The target is the HicB-like antitoxin of toxin-antitoxin system domain-containing protein.

Target sequence: MEKFQVIKNGIVFELEPEEEGGFTITAPSLPGCISYGKTIDEALEMIKDAMRGWLEVAKEEGIDIPEEVEKAVFVTH

Starting nanobody, numbered sequentially along the chain: EVQVVESGGGLVQPGGSLRLSCAASGFTSSIFIAAMGWYRQAPGNQHERVAIIYYGGGTLYPDSVKGRFTISRDNAKNTGYLQMNSLKSEDTAVYYCATKIVTRGLKPKTYWGQGTQVTVSS

Backbone model:
Amino acid sequence: MEKFQVIKNGIVFELEPEEEGGFTITAPSLPGCISYGKTIDEALEMIKDAMRGWLEVAKEEGIDIPEEVEKAVFVTH
Amino acid sequence: EVQVVESGGGLVQPGGSLRLSCAASGFTSSIFIAAMGWYRQAPGNQHERVAIIYYGGGTLYPDSVKGRFTISRDNAKNTGYLQMNSLKSEDTAVYYCATKIVTRGLKPKTYWGQGTQVTVSS
């Protein structure tokens, strides 16, 4: 199965099925933000942790963070 | 300067075990290590991914090592580990750590170590 996109909370994610099973997930608007989940739903949850790590670097650089990205990261479960 | 250094390679008998370490260092600011992976290359072959671990803990292994190799990471130490059990002669290769790191400037970059030799022989 080829790569596909999912939009959640206004953010585009790219998912790639792995031969070993599960999905690698990236957030193209946050270069280098990548994670993995065994299901699409798990991948969407796990990318939030990766986005938080990415944002910590962005905040130290003093870079403005789009509101939708901040909102997506700080939604707790 | 950011660098990645592998350690733990060596000579081992078939059926034996080795633990490889991968340490990332040289940072001037906070970093985000999105993924850490182990790759191996025997002479004349292309690189083969043998394990990868993502920030949240998700792992992938090819069938050739599944059940024998275990990858882990310690985010506080910026270090990853590959526990290799039940080693076979076909596991002989140079093992490379690769890390995908987001650093200053929010520009992702993959850093490769110099490689560590693993030899499985009687």

All structures and effects described here are computed predictions, and none has been confirmed by experiment.

Round 1 makes the swaps Ile31Ser and Ala34Met in CDR1 of the starting nanobody, and the variant is predicted to bind much worse. Originally, Ile31 grazes target Val57, while Ala34 sits at the edge of contact with target Gly32 and Ile34. The variant cannot be placed reliably on the target, so its contacts offer no explanation. The starting design is kept.

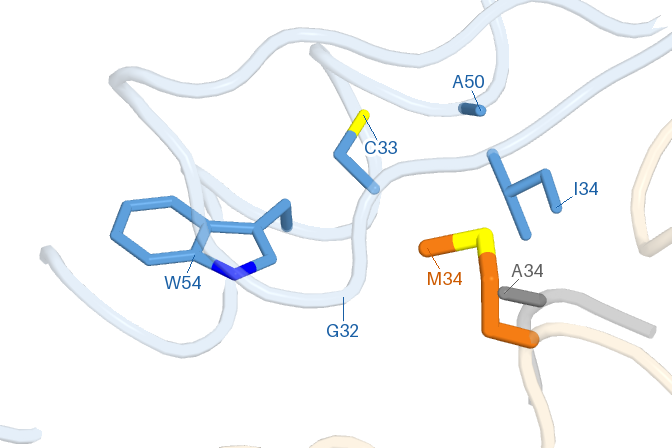
Ala34Met, with the old side chain in gray, the new one in orange, and target Gly32, Cys33, Ile34, Ala50 and Trp54 in blue. Only one of the repeated predictions is pictured each time, with dashes for its possible hydrogen bonds; the description keeps to bonds found in a majority of the models.

Round 2 pairs Ala34Met with Gly58Asn in CDR2 and is predicted to stabilize the complex greatly. Met34 reaches target Cys33, Ala50 and Trp54, a largely nonpolar surface suited to its flexible side chain. Where Gly58 only skimmed target Tyr36, Asn58 hydrogen bonds to that residue's backbone and to target Ser35, and rests against target Met46. These gains appear to outweigh losses in CDR1, where Ser30 gives up a backbone hydrogen bond to target Glu60 and Phe32 leaves target Ala50 and Trp54. Both swaps are carried forward in the best design so far.

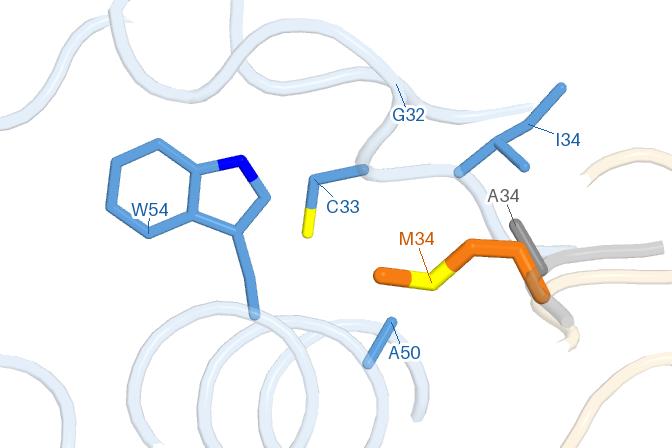
Ala34Met beside target Gly32, Cys33, Ile34, Ala50 and Trp54.

Round 3 tries Phe32Gly and Asn58Gly, which are predicted to be strongly deleterious. Removing Asn58 erases its hydrogen bonds and its contact with target Met46, while removing the Phe32 ring ends the packing against target Gly53. Binder Met34 also loses target Ala50 and Trp54. Binder Tyr55 picks up target Ala50 and Gly53, but this apparently cannot make up for the two missing side chains.

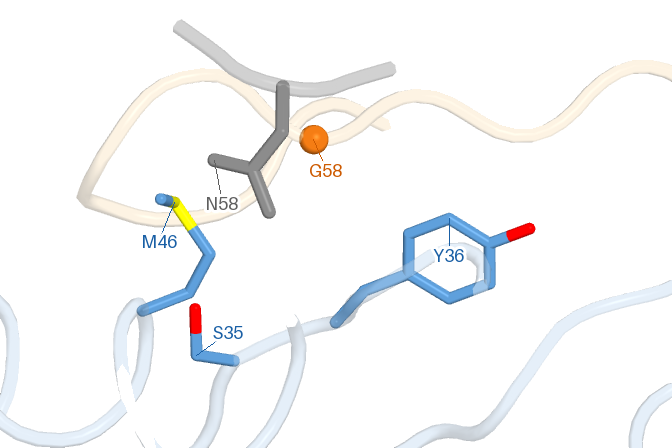
Asn58Gly with target Ser35, Tyr36 and Met46.

In round 4, Ser29Arg and Tyr54Lys are predicted to destabilize the complex severely. Binder Ser29 hardly reaches target Glu60, whereas Tyr54 in CDR2 lies across Ile34, Ser35 and Tyr36 of a target strand. No dependable binding arrangement emerges for the variant. Lysine may be a poor substitute for the broad aromatic ring, although the two swaps are not separated.

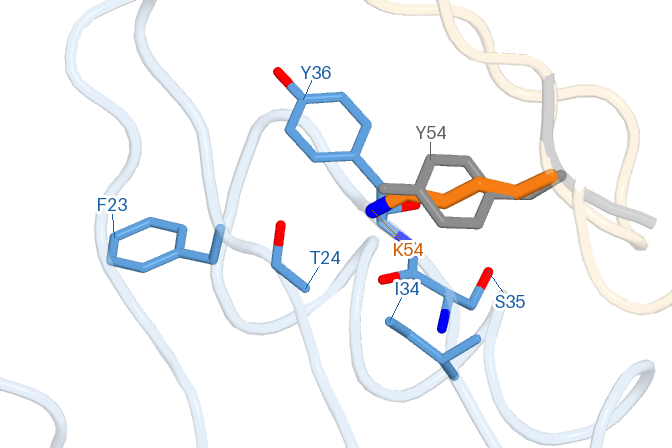
Tyr54Lys, with the variant laid onto the earlier design's pose, near target Phe23, Thr24, Ile34, Ser35 and Tyr36.

Round 5 introduces Ser30His and Leu106Asp, giving a design predicted to bind far worse. Leu106 in CDR3 nestles among target Trp54, Val57, Ala58 and Ile63, but Asp106 keeps no stable contact, plausibly because a carboxylate is costly to bury among nonpolar groups. His30, like the serine before it, stays on the fringe near target Glu60. A new salt bridge from binder Arg104 to target Glu61 does not rescue the variant.

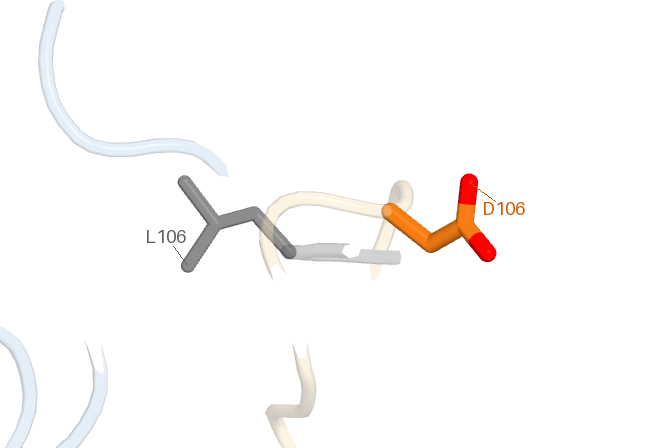
Leu106Asp, with the old binder laid onto the new pose and no target residue close enough to draw.

Round 6 combines Ser29Met with Tyr54Asn and is predicted to be highly deleterious. The variant's position on the target is too uncertain for its contacts to be read. Asparagine, like lysine, lacks the flat surface that binder Tyr54 lays on the target strand. Loss of that ring would account for both results, though binder position 29 also changes each time.

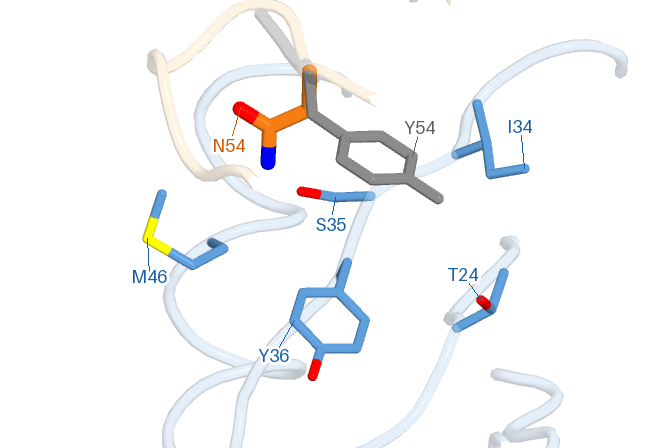
Tyr54Asn, with the variant laid onto the earlier design's pose, near target Thr24, Ile34, Ser35, Tyr36 and Met46.

With Asn58Gly and Leu106Gly, round 7 is predicted to destabilize the complex greatly. The Asn58 hydrogen bonds disappear, and Gly106 offers a backbone hydrogen bond to target Trp54 in place of leucine's nonpolar packing. Framework residue Arg49 also loses its salt bridges to target Glu18 and Glu20. Gains elsewhere, including a hydrogen bond from binder Lys100 to the backbone of target Gly32, seem too small to offset this.

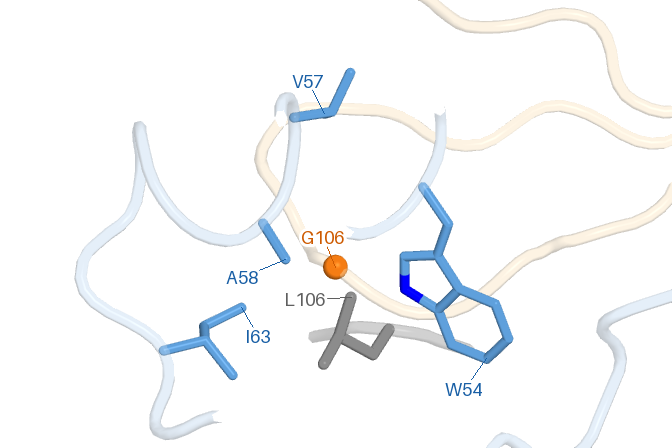
Leu106Gly among target Trp54, Val57, Ala58 and Ile63.

Round 8 places Val102Leu and Gly105Lys in CDR3, and the pair is predicted to be neutral. Val102 contacts target Gly32 and Trp54; leucine keeps the tryptophan and trades the glycine for target Val57, which suggests an even exchange. Lys105 only brushes target Glu61 and Ile63, while binder Arg104 gains a salt bridge to that glutamate. Neither swap is kept.

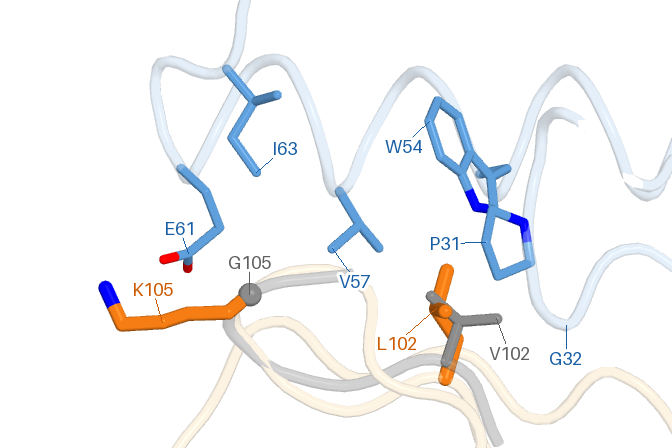
Val102Leu and Gly105Lys with target Pro31, Gly32, Trp54, Val57, Glu61 and Ile63.

Ser30Asn and Thr103Ser, in round 9, are predicted to leave binding about the same. Asn30 lies against target Glu60 and hydrogen bonds to it, where serine made only glancing contact. Binder position 103 skims target Val57 with either side chain. The added bond may do little more than replace one to water, and the round 2 design remains the best design so far.

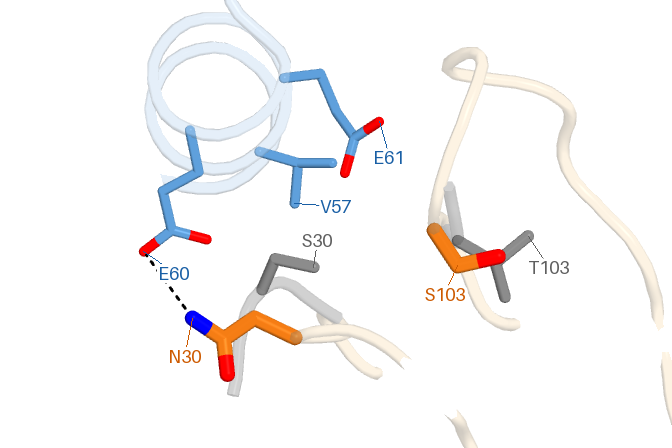
Ser30Asn and Thr103Ser near target Val57, Glu60 and Glu61.

The round 10 variant, with Thr59Leu and Pro108Tyr, is predicted to bind worse. Binder position 59 remains marginal to target Tyr36, and Tyr108 covers target Pro31 and Gly32 as proline did. Binder Met34 and Arg104 even gain interactions with target Ile34 and Glu61, respectively, so the contacts do not explain the decline.

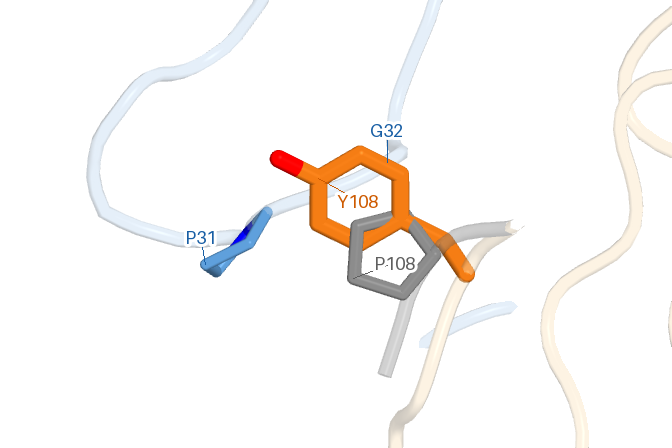
Pro108Tyr beside target Pro31 and Gly32.

Round 11 tests Ile31Ser with Thr103Arg and is predicted to be deleterious. Ser31 loses isoleucine's faint contact with target Val57, Arg103 stays as peripheral to that valine as threonine was, and binder Phe32 now leans on it. These small shifts give no clear cause. Ile31Ser also appears in the unfavorable round 1, which casts suspicion on it without isolating it.

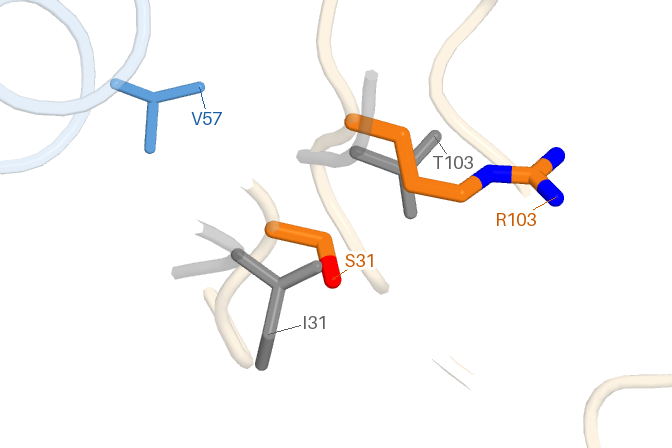
Thr103Arg and Ile31Ser around target Val57.

In round 12, Ser29Asp and Val102Ala are predicted to destabilize the complex strongly. Ala102 lacks valine's packing against target Gly32 and Trp54, and binder Leu106 loses target Val57 and Ala58, suggesting that bulk at position 102 helps seat the loop. Asp29 has no lasting contact, and its charge may be unwelcome near target Glu60. Either swap could contribute.

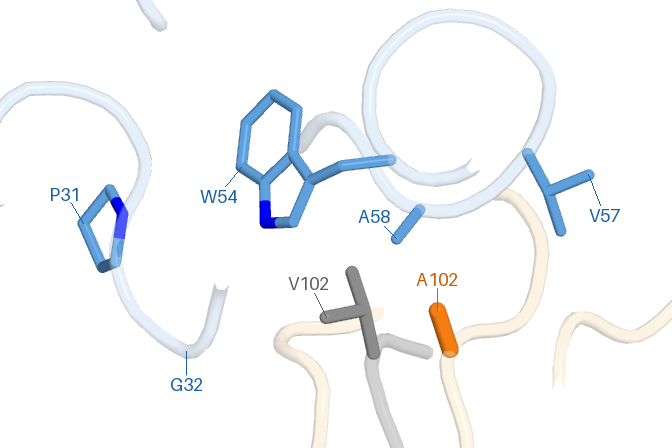
Val102Ala with target Pro31, Gly32, Trp54, Val57 and Ala58.

Round 13 makes Phe32Tyr and Asn58Asp, and the result is predicted to bind much worse. No trustworthy placement is found, so any explanation rests on the earlier contacts. Aspartate lacks the amide donor that Asn58 can offer the target strand at Ser35 and Tyr36, and it brings a charge near target Met46. The hydroxyl added at binder position 32 might also fit poorly against target Gly53.

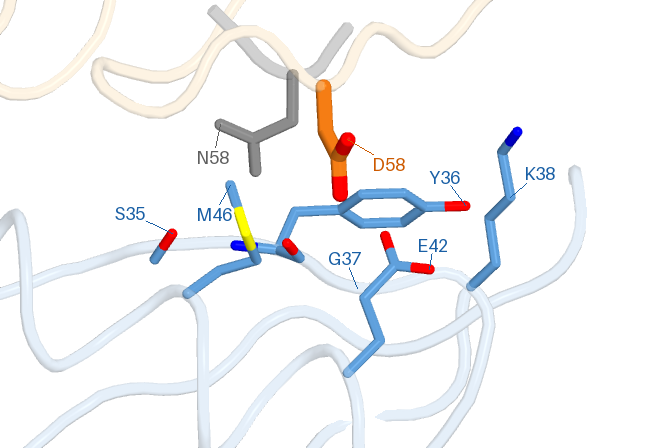
Asn58Asp with target Ser35, Tyr36, Gly37, Lys38, Glu42 and Met46.

Round 14 brings in Tyr55Ser and Thr103Leu, which together are predicted to be beneficial. In CDR2, Tyr55 presses against target Asp49, whereas Ser55 hydrogen bonds to it, and a small hydroxyl side chain plausibly suits this carboxylate better than a bulky ring. Leu103 still only grazes target Val57, although its contribution cannot be excluded. Both swaps are carried forward in the best design so far.

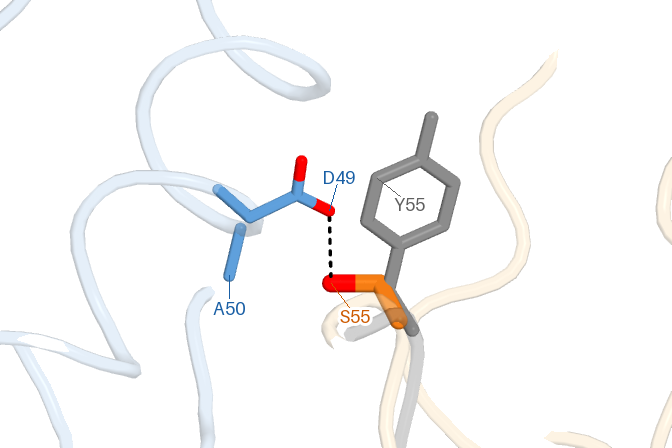
Tyr55Ser beside target Asp49 and Ala50.

In round 15, Leu106Thr and Pro108Trp are predicted to be neutral. Thr106 loses target Val57 but retains target Trp54, Ala58 and Ile63, perhaps through its methyl group, while binder Val102 takes up the valine contact. Trp108 rests on target Pro31 and Gly32 as proline did, so a large ring can be accommodated there, at least in this pairing. Neither swap is kept.

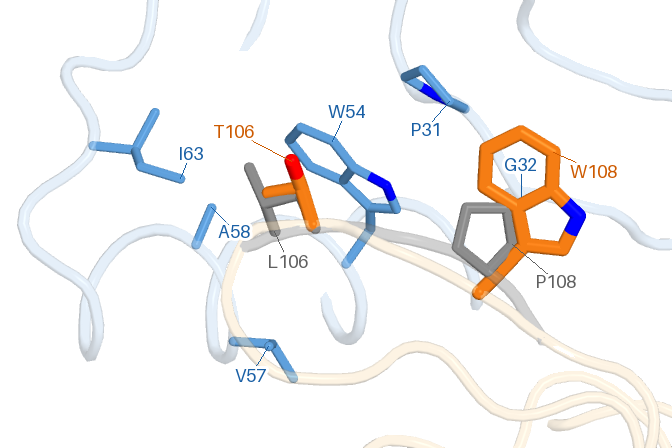
Leu106Thr and Pro108Trp with target Pro31, Gly32, Trp54, Val57, Ala58 and Ile63.

Round 16 joins Leu60Lys to Leu103Tyr and is predicted to destabilize the complex. Binder Leu60 lies against target Glu18, Glu20 and Tyr36. Lys60 keeps the tyrosine contact and forms a salt bridge with target Glu18, but binder Arg49 loses its bridges to both glutamates, so the new charge may compete with the existing one. Tyr103 also loses the light contact with target Val57. The swaps are discarded.

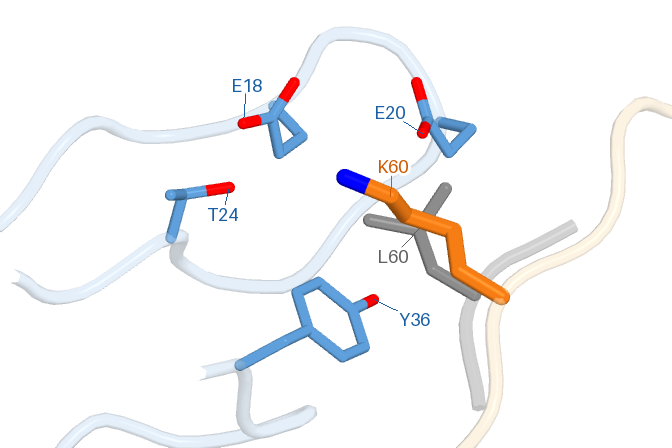
Leu60Lys near target Glu18, Glu20, Thr24 and Tyr36.

The best design overall is that of round 14, carrying Ala34Met, Tyr55Ser, Gly58Asn and Thr103Leu. It is predicted to bind far better than the starting nanobody, with moderate confidence in the modelled interface.

Final sequence: EVQVVESGGGLVQPGGSLRLSCAASGFTSSIFIMAMGWYRQAPGNQHERVAIIYSGGNTLYPDSVKGRFTISRDNAKNTGYLQMNSLKSEDTAVYYCATKIVLRGLKPKTYWGQGTQVTVSS

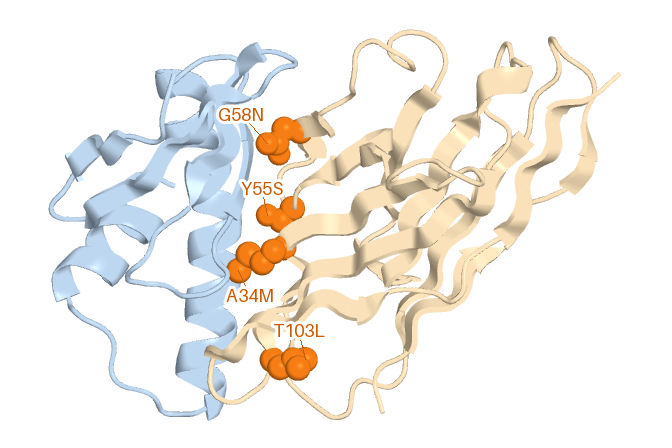
The whole final complex, with the target in pale blue, the binder in pale orange and side chains that differ from the start as orange spheres.

The predictions favor a binder that surrounds target Trp54 with nonpolar surface, supplied here by Met34, Val102 and Leu106, with Phe32 nearby on target Gly53. Leucine appears tolerated at binder position 102, as does threonine at 106. Along the target strand from Ile34 to Tyr36, they favor an aromatic ring at binder position 54 and a neutral, hydrogen-bonding amide at 58. Target Asp49 appears to suit a small hydroxyl side chain at binder position 55, and target Glu18 and Glu20 suit binder Arg49 with an uncharged Leu60 alongside.

Because the swaps come in pairs, these preferences for single positions remain inferences. On the binder, the predictions argue against glycine at 32, 58 or 106, aspartate at 58 or 106, alanine at 102, serine at 31, loss of the ring at 54, and a competing positive charge at 60.